Reshaping a minibinder for an Ignatzschineria transcriptional regulator

Our target is a transcriptional regulator from Ignatzschineria, or possibly one domain of it: MEKEYLLKAIDVAGGQSQLASALSIKQGHVAMWVHRDKKAPPAEYVLKIEELTGISRHKLRPDVFGEEERGLNDRHD

Our starting design is a minibinder of 93 residues: SEEYENMTLEEAGEKLKELMKENPFLKDYMGVDDDIEGQSDYIEVLRNMWKEKLDEESFKKLEKVLDEYAKTGDREAAKKKIRKVVVNYYLRQ

Computed backbone of the complex, before any changes:
């Protein structure tokens, strides 16, 4: 199942309110992502979510950042 | 016998805190009422959140509150009524 990376990011952050606080937005906006927006966070928050949680931008929004590459090592620390 | 219609908003709020300890997802409910600016967005989010959590009877009561809210726009009344629906459901369990 391809879904639920936002839910995993929320879990890593400690809940919807914790993720919202870290992003400086309201908890209700995160709730809308989950319950209205098919668990697809707005593209403008994806890089910050990745930074906060380690959940890849490619998993959160493959339609924006492309599909995850198979084992390429062109990333740097 | 199992209806807590005399429960005040304050009593429901206190009981909700106890229920949050037993039902962790309730923490994610806190604050949603004020954060969602759109009337239809509020209804959609609350309906989807509670559809899988409440029994049929309680969910019908919640939908009635949301239908009333759709007509009146009175979110304070909706918040109070939804809180009581949720608390009454979990107390009945």

The site we will look at consists of target residues Q16, Q27, G28, H29, A31, M32 and H35 in helices, and K26, R36 and D37 in loops. Nothing here is measured: every structure and every effect on binding is a computed prediction. Each mutant is built on the best design so far, the current lead, and compared with it. Changes are always to the binder.

We begin with V32->A in helix 3 and N48->D in helix 4. The starting design has no reliable position on the target, so we cannot say what either residue touches. Predicted affinity holds about level. The mutant is no easier to place, and we keep the start.

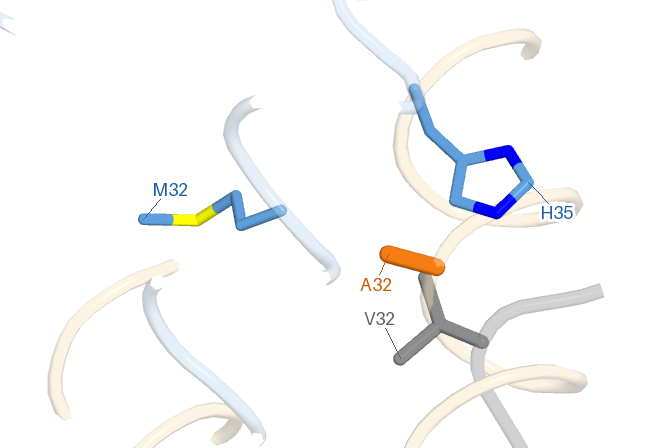
An overlay of V32->A near target M32 and H35, with the old side chain gray, the new one orange and target residues blue. In every panel, a dashed line is a polar contact in that particular model; some don't hold up in repeat predictions, and the text doesn't count them.

Next come D41->Q and V45->A, both in helix 4 and both without known partners. Predicted affinity falls. A charge and some hydrophobic bulk are gone, but with the placement still uncertain, neither can be singled out.

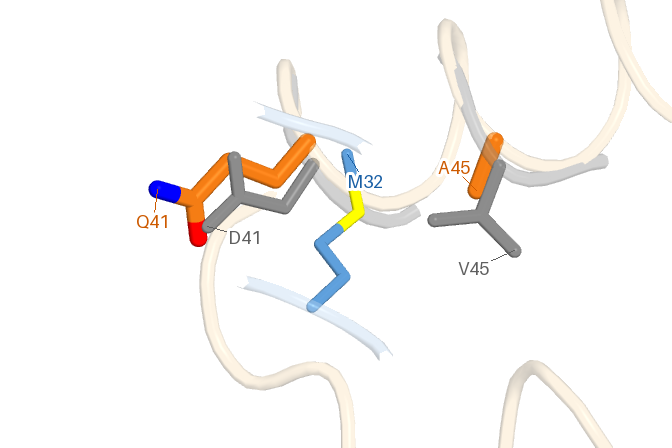
An overlay of V45->A and D41->Q near target M32.

Now we pair I36->R, in a loop, with D41->N, again with no contacts to go on. The result is a fall in predicted affinity. The binder is more positive but still unplaced, leaving the cause open.

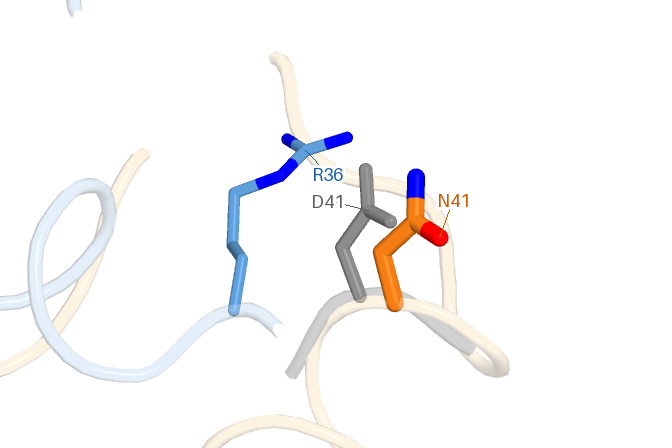
An overlay of D41->N near target R36.

D28->N in helix 3 and N48->K also shift the charge toward positive, at positions with no established contacts. Here too, predicted affinity falls, and no trustworthy complex emerges to explain it.

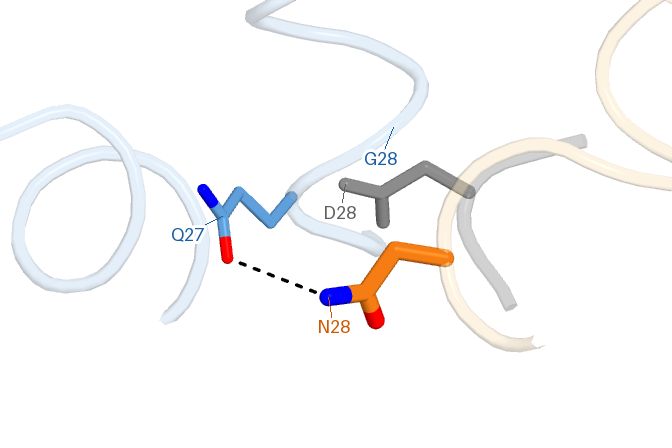
An overlay of D28->N near target Q27 and G28.

Take G31->A in helix 3 with E52->D in a loop, neither having a defined partner. Predicted affinity rises sharply, and this mutant becomes the current lead. We now have a credible complex, in which binder A31 grazes target G28 and binder D52 makes no lasting contact. Alanine favors a helix more than glycine does, so it may steady helix 3, although we cannot separate the two changes.

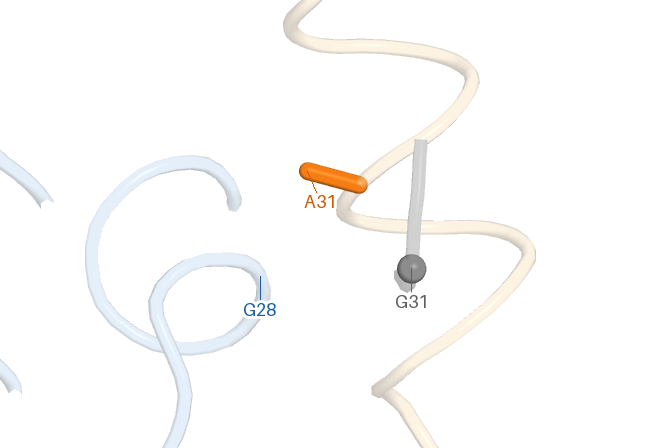
An overlay of G31->A beside target G28.

G38->D alters a loop residue that has no regular contact with the target. Predicted affinity rises, and we carry the change forward. The aspartate finds no steady partner either, so contacts do not explain the gain; it may restrict a flexible loop.

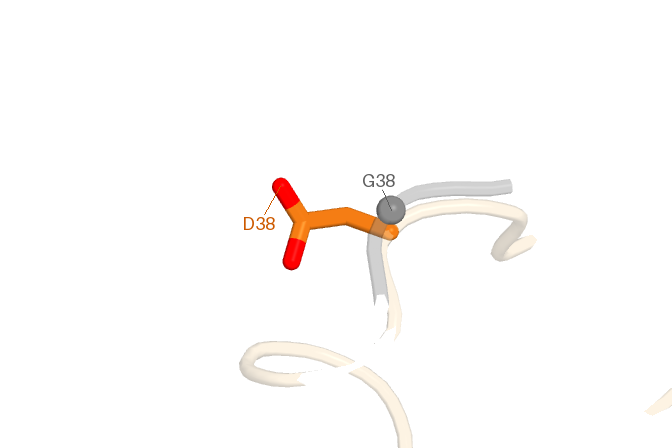
G38->D, with no target residue near enough to draw.

Consider D35->E with K51->E. Binder D35, in helix 3, rests against target K26 and G28 and hydrogen bonds to the G28 backbone, while binder K51, in helix 4, forms a salt bridge with target D37. Predicted affinity falls steeply. E35 keeps those contacts and adds a bond to the target Q27 backbone, but the salt bridge is gone. Binder F25 and D28 both lose hold of target H35, and D28 also leaves target A31, turning toward Q16 and Q27. Plausibly, the longer side chain shifts helix 3 while the reversed charge repels target D37.

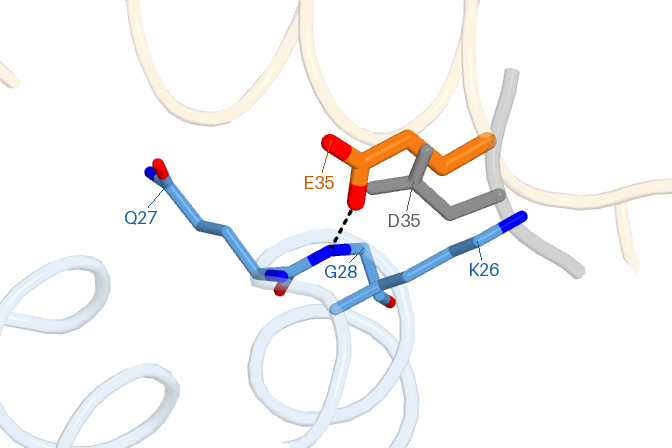
D35->E beside target K26, Q27 and G28.

Our next mutant combines D28->I and D35->N. Binder D28 hydrogen bonds to target Q16 and H35 and lies against A31 and H35, while binder D35 holds the target G28 backbone. We see a large fall in predicted affinity. The binder can no longer be placed reliably. Isoleucine has no side-chain hydrogen bonds to offer, and both negative charges are lost, so either change could contribute.

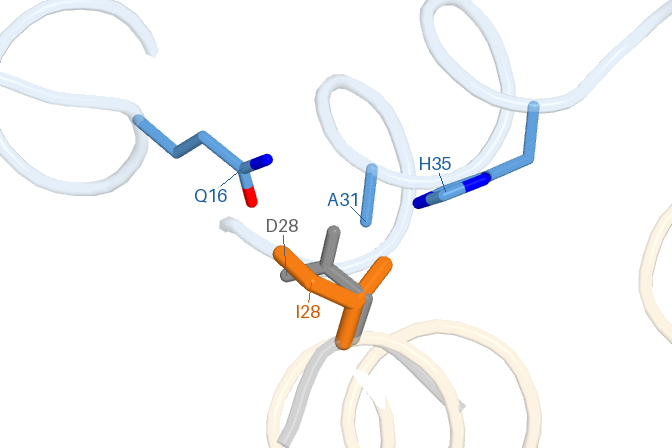
An overlay of D28->I among target Q16, A31 and H35.

With D28->R and D35->E, we revisit the same aspartates, one bonded to target Q16 and H35, the other to G28. Predicted affinity again falls a long way. No dependable complex remains, and a long, positive arginine seems a poor substitute for a compact acceptor, though it is not the only change.

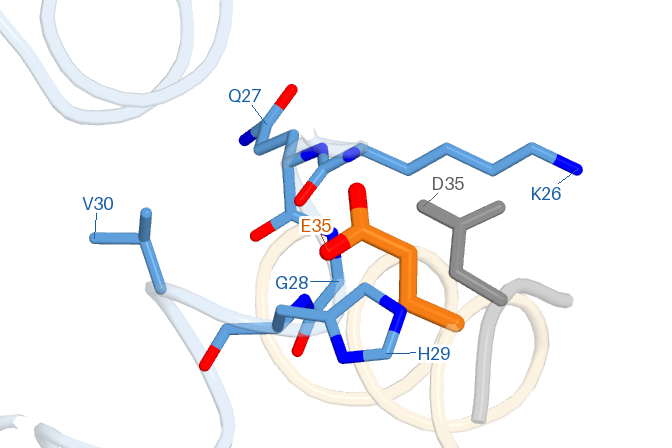
An overlay of D35->E beside target K26, Q27, G28, H29 and V30.

Turn to I36->L and M49->I. Binder I36 sits against target G28, H29 and M32, and binder M49, in helix 4, against target H35. Predicted affinity falls heavily. I49 still meets H35, but L36 reaches only M32. Binder V32 also loses target M32, and the K51 salt bridge disappears. Both changes preserve hydrophobic character, which suggests that side-chain shape matters here.

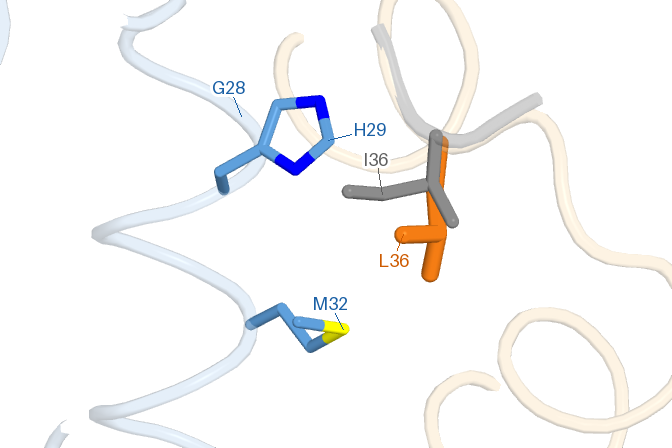
I36->L beside target G28, H29 and M32.

Now we try D35->E alone, at the residue that meets target K26 and G28. Predicted affinity falls. Glutamate keeps the same contacts, including the backbone hydrogen bond, so its extra methylene may simply make the fit less comfortable. The loss is smaller than in the earlier pairs, implying that K51->E and D28->R each added a cost.

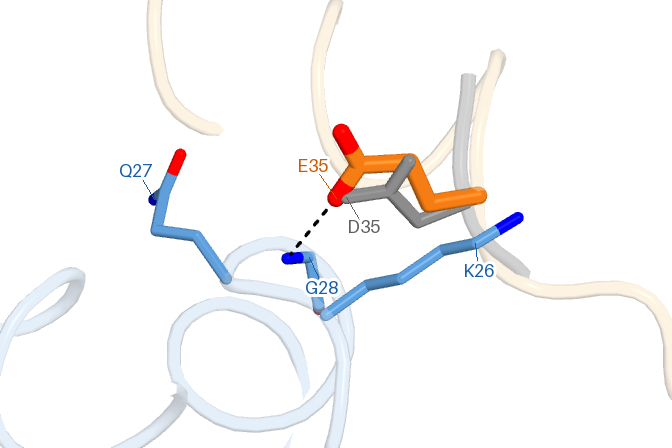
D35->E alone, beside target K26, Q27 and G28.

D28->Y replaces the aspartate that links target Q16 and H35. On its own, it brings a steep fall in predicted affinity. The binder's placement becomes uncertain. Taken with the other variants here, this suggests that the position needs a small, negatively charged hydrogen-bond acceptor.

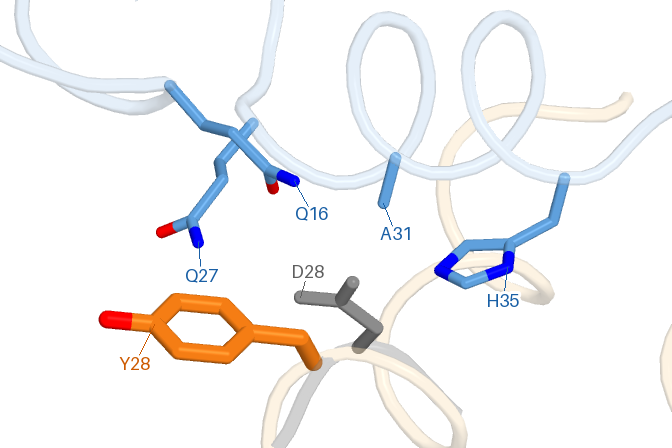
An overlay of D28->Y among target Q16, Q27, A31 and H35.

Staying in helix 3, we make F25->L and M30->K. Binder F25 leans on target H35, while binder M30 has no steady partner. Predicted affinity rises, giving us a new current lead with both changes. Yet L25 only brushes H35, K30 makes no lasting contact, and the K51 salt bridge is lost. The contacts do not account for the gain, but neither the aromatic ring nor that bridge appears essential.

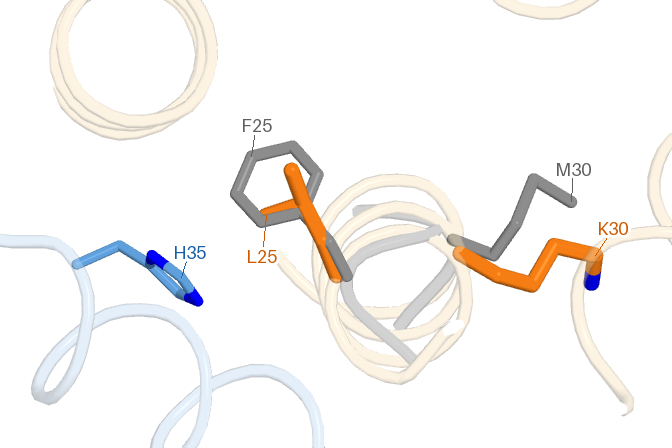
F25->L and M30->K, with target H35.

K27->N changes another helix 3 residue with no persistent target contact. Predicted affinity is essentially unchanged. Asparagine also stays clear of the target, which probably explains the tolerance, and we keep the lysine.

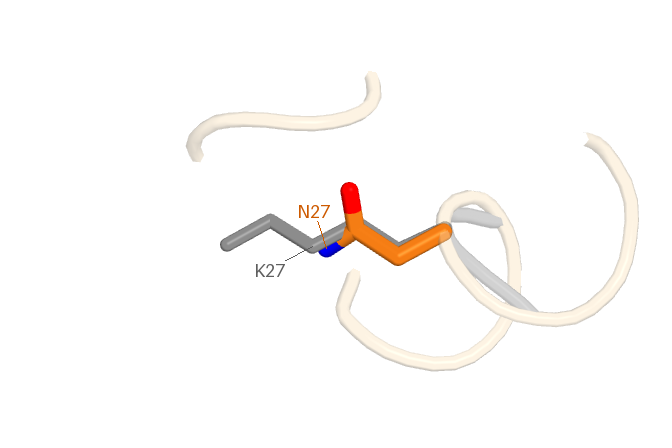
K27->N, with no target residue near enough to draw.

M20->A in helix 2 and L46->I in helix 4 involve two hydrophobic residues that do not steadily touch the target. Predicted affinity falls dramatically. The complex is no longer well defined. Perhaps these side chains support the binder's own fold, which a cavity or a differently branched residue could disturb.

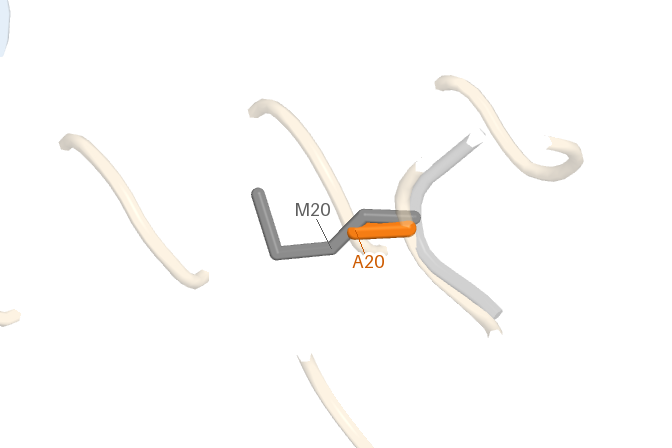
An overlay of M20->A, with no target residue near enough to draw.

Within helix 4, we try D41->E and M49->F, where the old residues lie against target M32 and H35, respectively. The pair makes predicted affinity fall. F49 stays on H35, but E41 hardly reaches M32, and binder I36 loses target G28. Salt bridges form from binder E37 to target K26 and from binder K51 to target D37, yet they seem not to repay the looser packing.

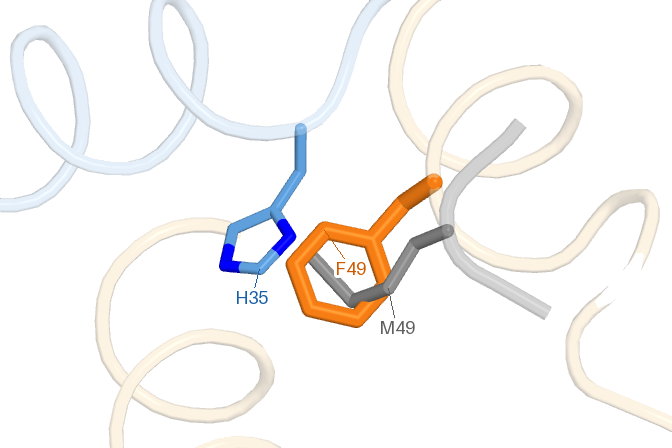
M49->F beside target H35.

Then we have A31->M and I36->E. Binder A31 lightly touches target Q27, G28 and A31, and binder I36 covers target G28, H29 and M32. For this mutant, the fall in predicted affinity is large. It cannot be placed with confidence. Methionine may crowd a close approach, and glutamate brings charge to a position that had supplied hydrophobic packing; either could be responsible.

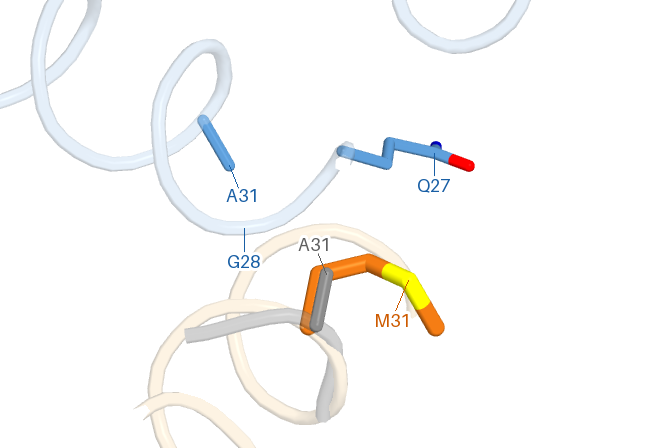
A31->M beside target Q27, G28 and A31.

D35->R comes paired with K51->H. Binder D35 still meets target K26 and the G28 backbone, while binder K51 has no steady partner in the current lead. Predicted affinity falls sharply. No reliable complex is left. Arginine cannot accept the backbone hydrogen bond and may repel target K26, making it the likelier cause, though it is not tested alone.

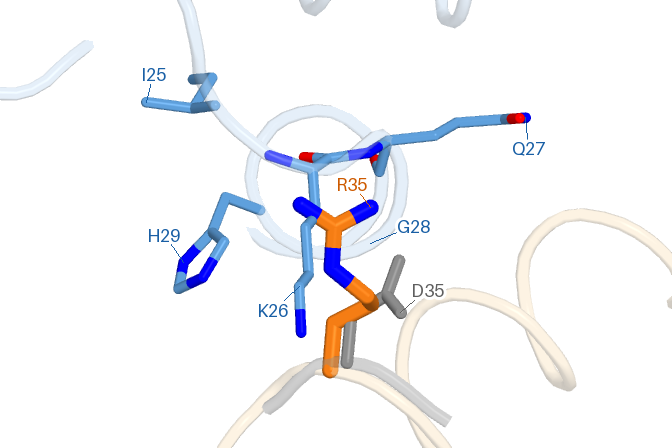
An overlay of D35->R beside target I25, K26, Q27, G28 and H29.

The best design overall carries F25->L, M30->K, G31->A, G38->D and E52->D. Its predicted affinity is far above that of the start, and its interface is modelled with confidence. Here is its sequence: SEEYENMTLEEAGEKLKELMKENPLLKDYKAVDDDIEDQSDYIEVLRNMWKDKLDEESFKKLEKVLDEYAKTGDREAAKKKIRKVVVNYYLRQ

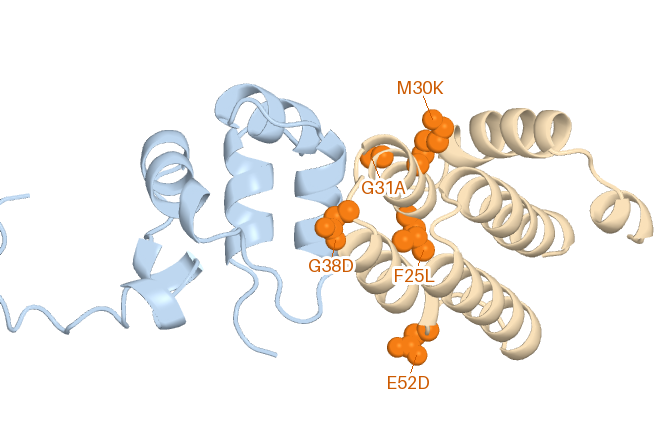
The final complex, with the target pale blue, the binder pale orange and side chains that differ from the start as orange spheres.

So what does this target want? The predictions favor two short acidic side chains on binder helix 3: D28, bonding to target Q16 and H35, and D35, lying against target K26 and bonding to the G28 backbone. They favor close packing around target M32 by binder V32, I36, D41 and V45, with isoleucine at 36 also covering target G28 and H29, and binder M49 against target H35. A small alanine at binder position 31 appears to suit the close approach to target G28, and aspartate is preferred to glycine at position 38.

The predictions argue against bulk at binder position 28, extra length at 35, and trading packing for salt bridges. Less certainly, since these changes came in pairs, they discourage reshaping I36 or M49 and disturbing M20 or L46. All five retained changes lie outside the main contacts, so the favored approach is to preserve those side chains and refine the structure that presents them.